Antibody Fv variants against a bacterial ABM domain-containing protein

The target is a bacterial ABM domain-containing protein: MKIINVELTVKPALEDDYEQFVSELVEHSAEEEGNISYDHFKKLNAAHEYEIIEHWKDQQAVANHNETAHFQKFLAHIEDYVTKPPVILRMDYTE

The starting Fv, with each chain numbered sequentially, is: VH: QVQLVQSGAEVKKPGASVKVSCKASGYIGGFSRTHWVRQAPGQGLEWMGYIFTQFDVIKYNEKFRGKATMTSDTSASTAYMELSSLRSDDTAVYYCARLIRKPRATHYWGQGTTVTVSS VL: DIVMTQSPSTLSASVGDRVTITCKASQDISSYLAWYQQKPGKAPKLLISDADYLQSGVPSRFSGSGSGTEFTLTISSLQPDDFATYFCQQYWSTEWTFGQGTKLEIK

Modelled complex:
Amino acid sequence: MKIINVELTVKPALEDDYEQFVSELVEHSAEEEGNISYDHFKKLNAAHEYEIIEHWKDQQAVANHNETAHFQKFLAHIEDYVTKPPVILRMDYTE
Amino acid sequence: QVQLVQSGAEVKKPGASVKVSCKASGYIGGFSRTHWVRQAPGQGLEWMGYIFTQFDVIKYNEKFRGKATMTSDTSASTAYMELSSLRSDDTAVYYCARLIRKPRATHYWGQGTTVTVSS
Amino acid sequence: DIVMTQSPSTLSASVGDRVTITCKASQDISSYLAWYQQKPGKAPKLLISDADYLQSGVPSRFSGSGSGTEFTLTISSLQPDDFATYFCQQYWSTEWTFGQGTKLEIK
């Protein structure tokens, strides 16, 4: 299982637009064959900070996700919404 | 203040390969997405693909899949594009480019690398 | 693919003329459009980004307008240095596409 955590710090004035923008990514990513889960969270104690937590069956599922239209749209526009590059953690889980 | 400096011109025979480098100079915080664009003699600009090291993503224009291989060395701030099995119709100028959106979009282009494939 | 169509393909004009080059996108690209000038043997030079944002060091006689699917580059009073090829480019998508170019020639 592949686990990906993406931390995002959003421009204060754009939070509503950002949430709507990312909702398309979340909805379509959760429908992918190799997706186990795809969830978007807002941090309760840190203003304008969000996390996407992704669980994928294997590396092939991640590779397929990277080629989808919804992920490509996210890559094309995410820089407009954030104050700094996302922090991305990638983990393998085998059990 | 950001500059993209590409490797020098290359003359190759058909069937050879060539690796073009693109080094970013100056401090570049943020997203590390390098695009490659080709221009054949007397022709327009043709997008070849990009490498986005932040997300471990490489996207090719399907026309160049199998012909071009894009890699990067983050520690050297350098992107690479290798062209394999060169043919005379691979003769072109190859550019690297980056888009930075702080606060408005700015596109930075390398000076271009001329690759000549002669029989 | 987002197709960018420029018109005209070739434009003959005199020094002092006002010239207009048009770029149409096959779908809504918001304002994610750049205009470039290119002279033979040189890399493209960015003139305008975000449809209307003039780059530092570019003469004020250059201006851009439009959003959505139709965009215009205007040179208000043509100078000898302006004879070149002009390209539009969309970056709404990560898969960039360019207009075919407009060659601006001296009349």
């Amino acid at each position: 299982m592949k686990i990906i955590n993406v931390e995002l710090t959003v421009k204060p004035a754009l939070e509503d637009d950002y949430e709507q923008f990312v909702s398309e990514l979340v909805e379509h990513s959760a429908e992918e064959e190799g997706n186990i889960s795809y969830d978007h969270f807002k941090k309760l104690n840190a203003a304008h900070e969000y996390e996407i937590i992704e669980h994928w069956k294997d590396q092939q599922a991640v590779a397929n996700h990277n080629e989808t239209a919804h992920f490509q749209k996210f890559l094309a526009h995410i820089e407009d919404y954030v104050t700094k590059p996302p922090v991305i953690l990638r983990m393998d889980y085998t059990e | 203040q950001v500059q993209l400096v590409q490797s020098g011109a290359e003359v190759k025979k058909p069937g050879a390969s060539v690796k073009v480098s693109c080094k970013a100079s100056g401090y570049i915080g943020g997203f590390s997405r390098t695009h490659w664009v080709r221009q054949a003699p007397g022709q327009g600009l043709e997008w070849m693909g990009y490498i986005f090291t932040q997300f471990d993503v490489i996207k090719y224009n399907e026309k160049f899949r199998g012909k071009a291989t894009m890699t990067s060395d983050t520690s050297a701030s350098t992107a690479y594009m290798e062209l394999s099995s060169l043919r005379s119709d691979d003769t072109a100028v190859y550019y690297c480019a980056r888009l930075i959106r702080k606060p408005r979009a700015t596109h930075y282009w390398g000076q271009g690398t001329t690759v000549t494939v002669s029989s | 693919d987002i197709v960018m169509t420029q018109s005209p393909s070739t434009l003959s004009a005199s020094v002092g003329d006002r010239v207009t080059i048009t770029c149409k996108a096959s779908q809504d690209i918001s304002s994610y459009l750049a205009w470039y000038q290119q002279k033979p043997g040189k890399a493209p030079k960015l003139l305008i980004s975000d449809a209307d944002y003039l780059q530092s060091g570019v003469p004020s006689r250059f201006s851009g307008s439009g959003s959505g699917t139709e965009f215009t580059l205007t040179i208000s009073s043509l100078q000898p240095d302006d004879f070149a090829t002009y390209f539009c480019q969309q970056y709404w998508s990560t898969e960039w596409t360019f207009g075919q170019g407009t060659k601006l020639e001296i009349k």

Every structure and binding outcome here comes from prediction, not measurement.

1. We begin with heavy-chain Gln54→Leu in CDR-H2, where the glutamine's backbone hydrogen-bonds to target Arg90. Set against the starting design, the variant is a stronger predicted binder and becomes the incumbent, our best design so far. Leucine keeps the backbone bond and adds packing against Ile88 on a target strand, a nonpolar pairing that probably helps. Elsewhere, heavy-chain Arg65 gains a salt bridge to target Glu67.

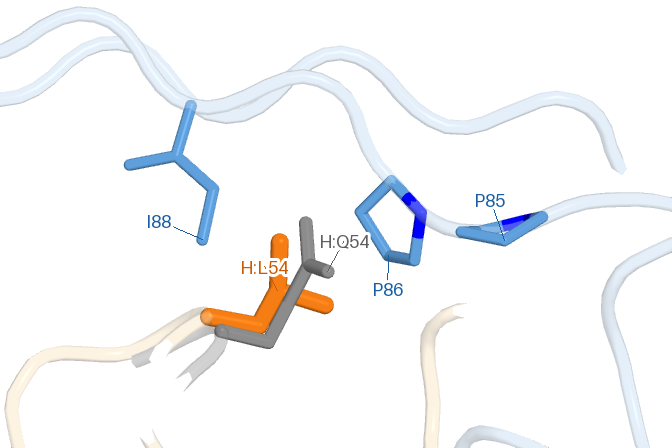
Heavy-chain Gln54→Leu, with the old side chain gray, the new one orange, and target Pro85, Pro86 and Ile88 blue. These views use one predicted model apiece and draw its polar contacts as dashes; the description keeps to bonds found in a majority of the models.

2. Next is heavy-chain Phe31→His in CDR-H1, where the phenyl ring lies against target Glu79, Val82, Pro85 and Pro86. In terms of predicted binding, this is a step backward from the incumbent. Histidine finds no lasting contact, which suggests that a smaller, more polar ring is a poor match for this largely nonpolar patch.

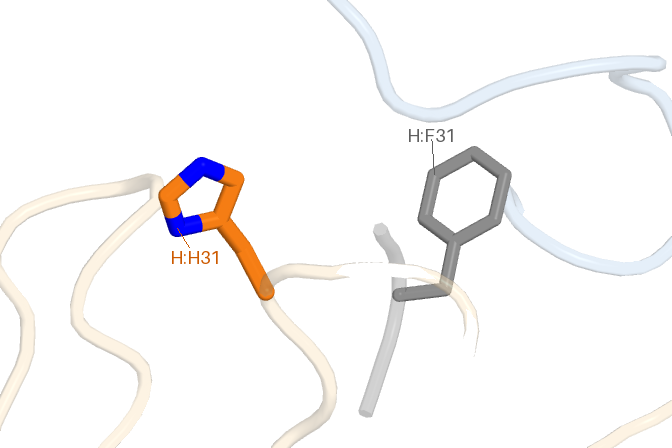
Heavy-chain Phe31→His, with the old binder overlaid on the new pose and no target residue near enough to draw.

3. Heavy-chain Tyr50→Pro replaces a CDR-H2 tyrosine that hydrogen-bonds to Gln72 on a target helix. With proline in place, modelled binding falls sharply. Position 50 loses its hold on the target and the Fv shifts, breaking the bond between heavy-chain Leu54 and target Arg90. Besides removing the tyrosine's contact, proline may distort the local backbone.

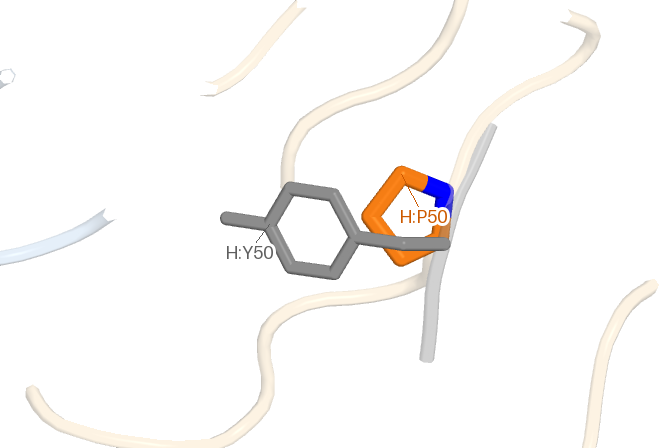
Heavy-chain Tyr50→Pro, with the old binder superimposed on the new pose and no target residue within drawing range.

4. Heavy-chain Asp56→Asn removes the charge from a CDR-H2 residue that only grazes target Asn66 and Arg90. The replacement is expected to leave the Fv about as able to bind as before, so the incumbent stays. Asparagine rests against Arg90, while the salt bridge from heavy-chain Arg65 to target Glu67 disappears. The aspartate's charge seems to contribute little in this pose.

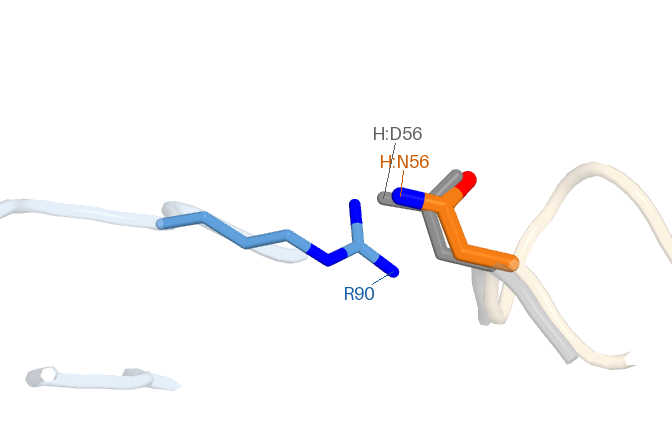
Heavy-chain Asp56→Asn beside target Arg90.

5. Heavy-chain Leu54→Asn changes the leucine that sits against target Ile88 and bonds through its backbone to target Arg90. Compared with the incumbent, this variant is a weaker predicted binder. Asparagine merely brushes target Pro85, Ile88 and Arg90. Leucine has now outperformed both glutamine and asparagine, so this spot appears to prefer a hydrocarbon side chain to an amide.

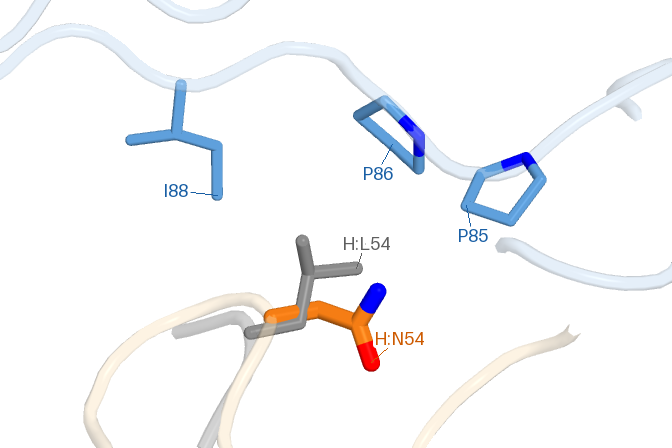
Heavy-chain Leu54→Asn with target Pro85, Pro86 and Ile88.

6. Light-chain Thr94→Phe takes us to CDR-L3, where threonine hydrogen-bonds to target Gln72 and nestles against Leu75 and Ala76 on the same helix. For computed binding, the replacement is a setback. Phenylalanine retains the packing but loses the hydrogen bond, and heavy-chain Arg33 loses its bond to the backbone of target Leu75. Extra nonpolar bulk apparently does not make up for those polar contacts.

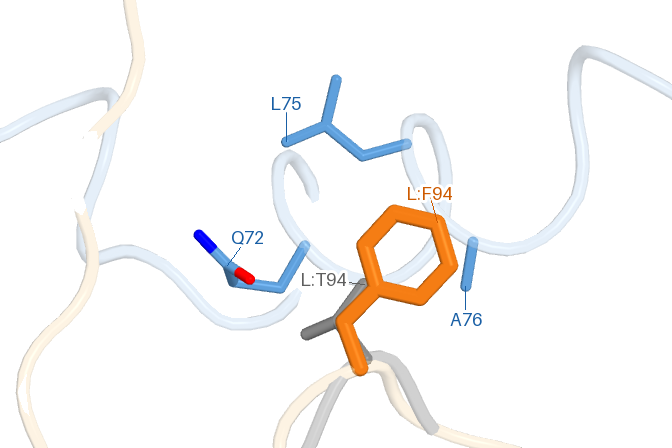
Light-chain Thr94→Phe with target Gln72, Leu75 and Ala76.

7. Heavy-chain Phe31→Arg returns to the ring that contacts target Glu79, Val82, Pro85 and Pro86. With arginine there, predicted binding drops steeply. The variant cannot be placed reliably on the target, so we have no new contacts to interpret. As with histidine, the likely problem is a polar group on a mostly nonpolar surface, even with Glu79 nearby.

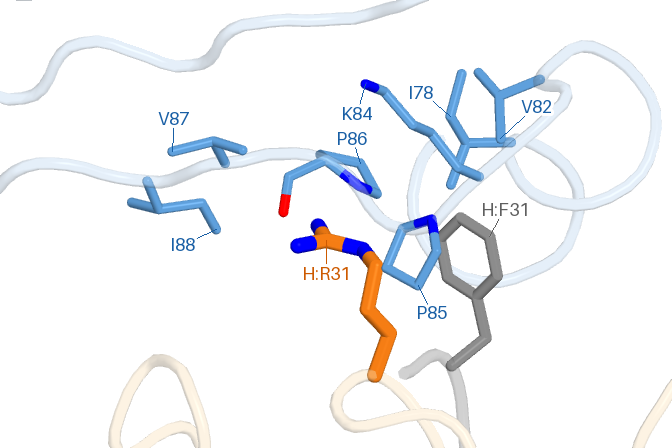
Heavy-chain Phe31→Arg, with the variant overlaid on the earlier pose among target residues including Ile78, Val82, Pro85 and Pro86.

8. Light-chain Thr94→Pro again replaces the threonine that bonds to target Gln72 and touches target Leu75 and Ala76. This variant is predicted to leave the Fv less able to bind. Proline keeps only the Ala76 contact, and nearby light-chain Trp92 loses its backbone bond to target His77. Neither proline nor phenylalanine has a hydroxyl, which points to that group as threonine's likely advantage.

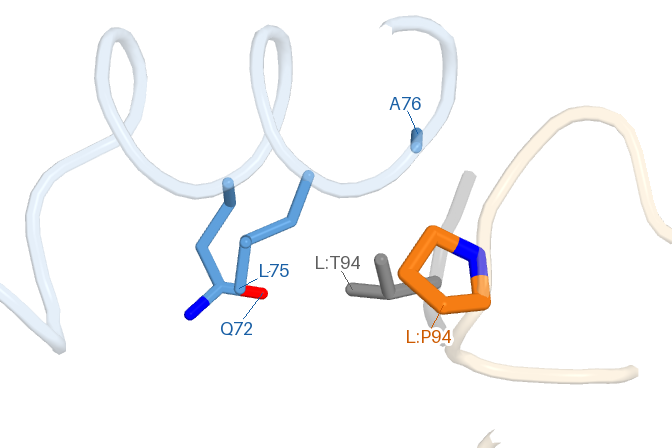
Light-chain Thr94→Pro with target Gln72, Leu75 and Ala76.

9. Light-chain Tyr32→Glu alters CDR-L1, where tyrosine leans on target His77 and hydrogen-bonds to target Asp80. Set against the incumbent, the variant is modelled as a weaker binder. Glutamate makes no stable contact, and the Fv moves, losing hydrogen bonds to target Gln72 and Arg90 while heavy-chain Arg33 pairs with target Glu79. Loss of the ring and repulsion from Asp80 are both plausible causes.

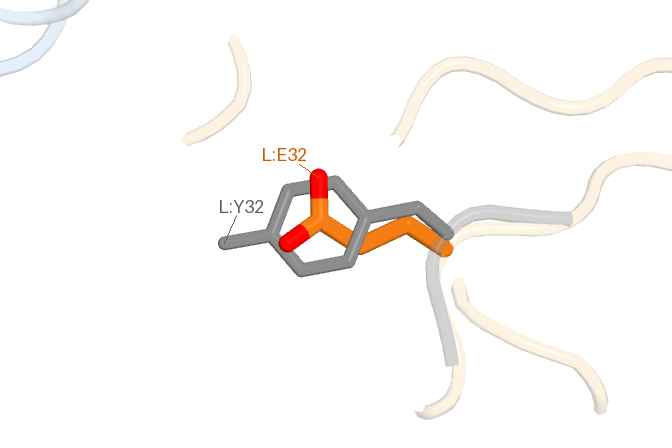
Light-chain Tyr32→Glu, with the old binder overlaid on the new pose and no target residue close enough to show.

10. This trial combines heavy-chain Asp56→Glu + Arg101→Lys. The aspartate scarcely reaches target Asn66 and Arg90, while the arginine, in CDR-H3, lies along target Glu79 and forms a salt bridge with target Asp80. In terms of predicted binding, the pair is an improvement, and both replacements enter the incumbent. Glu56 now packs against Arg90 and forms a salt bridge with it, and Lys101 preserves the arginine's contacts. Glutamate's longer reach is a reasonable explanation, but neither replacement is tested alone, so we cannot assign the credit.

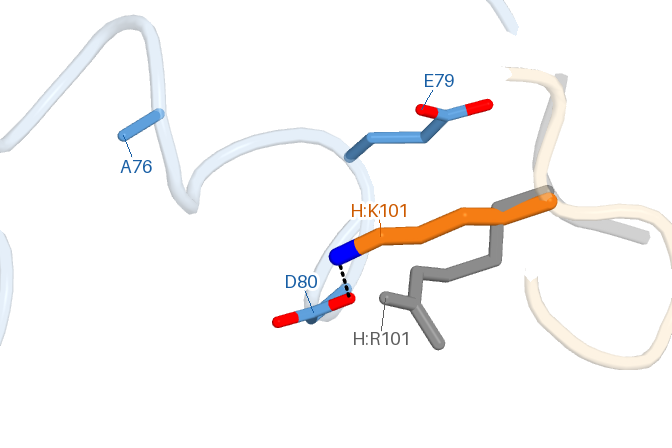
Heavy-chain Arg101→Lys with target Ala76, Glu79 and Asp80.

11. Heavy-chain Lys101→Phe exchanges the lysine that rests on target Glu79 and pairs with target Asp80. With phenylalanine in place, computed binding falls. The ring touches both acidic residues, and light-chain Tyr32 gains a hydrogen bond to target His77, but the salt bridge is gone. Packing alone seems a poor substitute for positive charge here.

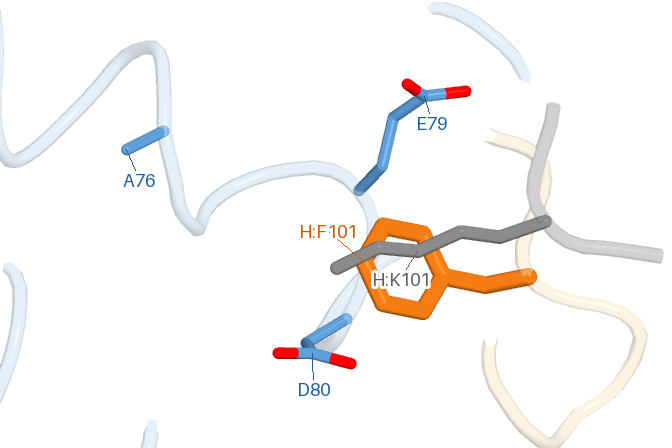
Heavy-chain Lys101→Phe with target Ala76, Glu79 and Asp80.

12. Heavy-chain Tyr50→Asn revisits the hydrogen-bond partner of target Gln72. The replacement is expected to make the Fv less able to bind. Asparagine holds no consistent contact, the backbone bond from heavy-chain Leu54 to target Arg90 is lost, and heavy-chain Glu62 comes near the like-charged target Glu67. Although asparagine can form hydrogen bonds, it is probably too short to span the gap that tyrosine does.

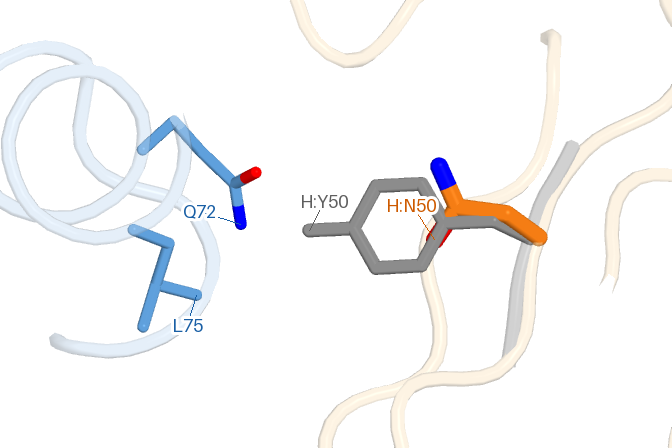
Heavy-chain Tyr50→Asn with target Gln72 and Leu75.

13. Light-chain Trp92→Leu changes a CDR-L3 residue that both packs against target His77 and bonds to it through the backbone. Next to the incumbent, this variant is a far weaker predicted binder. The backbone bond survives, but the packing goes, as does the bond from light-chain Tyr32 to target Asp80. The broad indole ring may both cover His77 and hold that tyrosine in position.

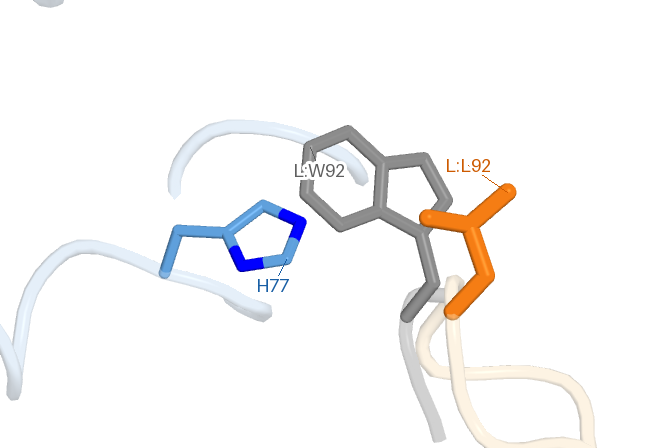
Light-chain Trp92→Leu beside target His77.

14. Heavy-chain Lys101→Asp reverses the charge of the residue that contacts target Glu79 and forms a salt bridge with target Asp80. For modelled binding, this is a large step backward. Aspartate still touches Glu79 but puts a negative charge close to Asp80. Turning attraction into repulsion would explain why it costs more than neutral phenylalanine does.

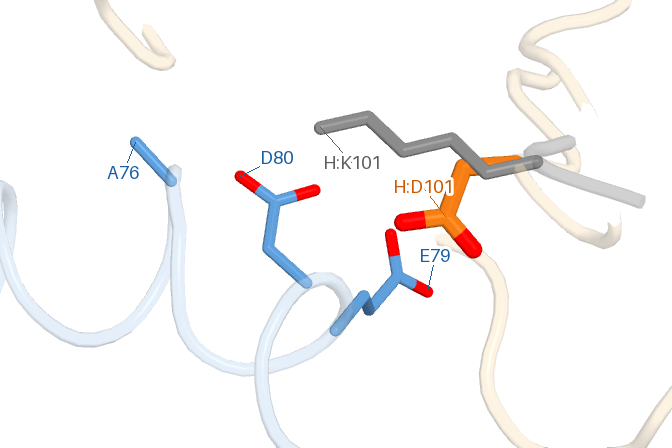
Heavy-chain Lys101→Asp with target Ala76, Glu79 and Asp80.

15. Heavy-chain Gly30→Pro replaces a CDR-H1 glycine in only glancing contact with target Pro85. With proline in place, predicted binding rises, and this variant becomes the incumbent. The two proline rings pack together, and heavy-chain Phe55 gains contact with target Ile78 and Pro86. Added nonpolar contact, perhaps helped by a stiffer loop, seems to outweigh two costs: heavy-chain Leu54 loses its backbone bond to target Arg90, and heavy-chain Glu62 approaches target Glu67.

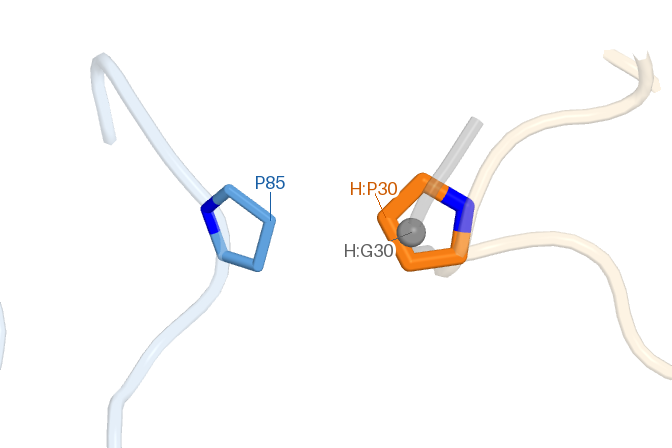
Heavy-chain Gly30→Pro beside target Pro85.

16. Heavy-chain Val57→Leu adds one carbon to a CDR-H2 side chain seated against target Asn66, Phe71 and Leu75. This variant is predicted to leave the Fv much less able to bind. Leucine touches the same residues, although heavy-chain Phe55 loses contact with target Ile78. The contacts do not explain so large a loss; crowding at a snug site is one possibility.

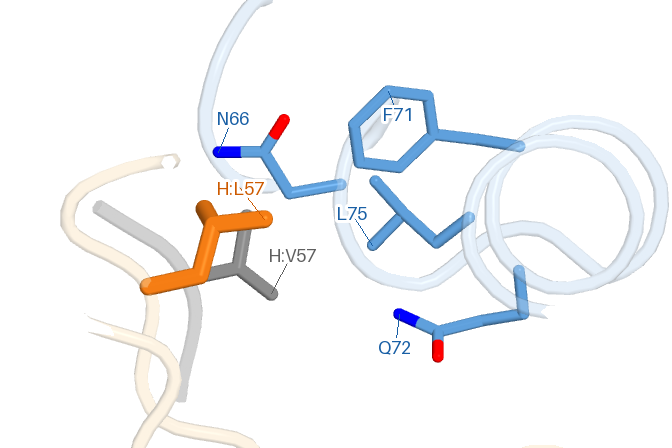
Heavy-chain Val57→Leu with target Asn66, Phe71, Gln72 and Leu75.

The best design overall carries heavy-chain Gly30→Pro + Gln54→Leu + Asp56→Glu + Arg101→Lys, with the light chain unchanged. It is predicted to bind far better than the starting Fv, and its interface is modelled with confidence. Its sequence is: VH: QVQLVQSGAEVKKPGASVKVSCKASGYIGPFSRTHWVRQAPGQGLEWMGYIFTLFEVIKYNEKFRGKATMTSDTSASTAYMELSSLRSDDTAVYYCARLIKKPRATHYWGQGTTVTVSS VL: DIVMTQSPSTLSASVGDRVTITCKASQDISSYLAWYQQKPGKAPKLLISDADYLQSGVPSRFSGSGSGTEFTLTISSLQPDDFATYFCQQYWSTEWTFGQGTKLEIK

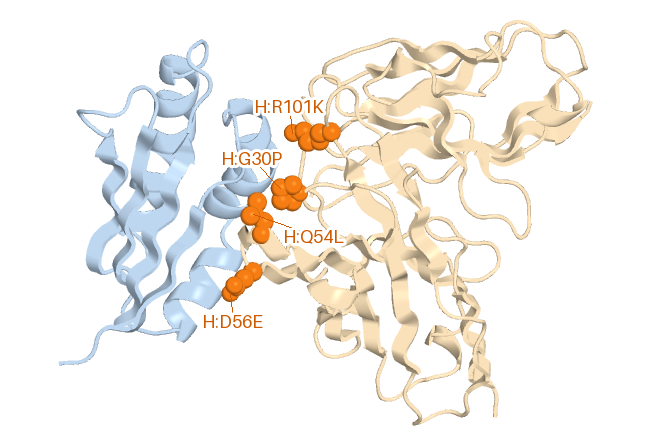
The whole final complex, with the target pale blue, the binder pale orange and side chains that differ from the start as orange spheres.

So what does this target want? Along its loop and strand from Val82 to Ile88, the predictions favor nonpolar partners: heavy-chain Pro30, Phe31 and Leu54, although the leucine's direct contacts do not persist in the final model. Around target Leu75, heavy-chain Phe52 and Phe55, neither varied here, supply aromatic packing, and the compact heavy-chain Val57 is strongly preferred to leucine.

Along the target helix, the predictions favor hydrogen bonds to Gln72 from heavy-chain Tyr50 and light-chain Thr94, and the large ring of light-chain Trp92 against His77. Target Asp80 is best served by light-chain Tyr32 and a positive charge at heavy-chain position 101. Heavy-chain Glu56 complements target Arg90, though its benefit is seen only together with heavy-chain Lys101.

In the heavy chain, the predictions argue against polar side chains at 31 and 54, short ones at 50, extra bulk at 57, and a neutral or especially an acidic residue at 101. In the light chain, they disfavor an acid at 32, loss of the ring at 92 and loss of the hydroxyl at 94.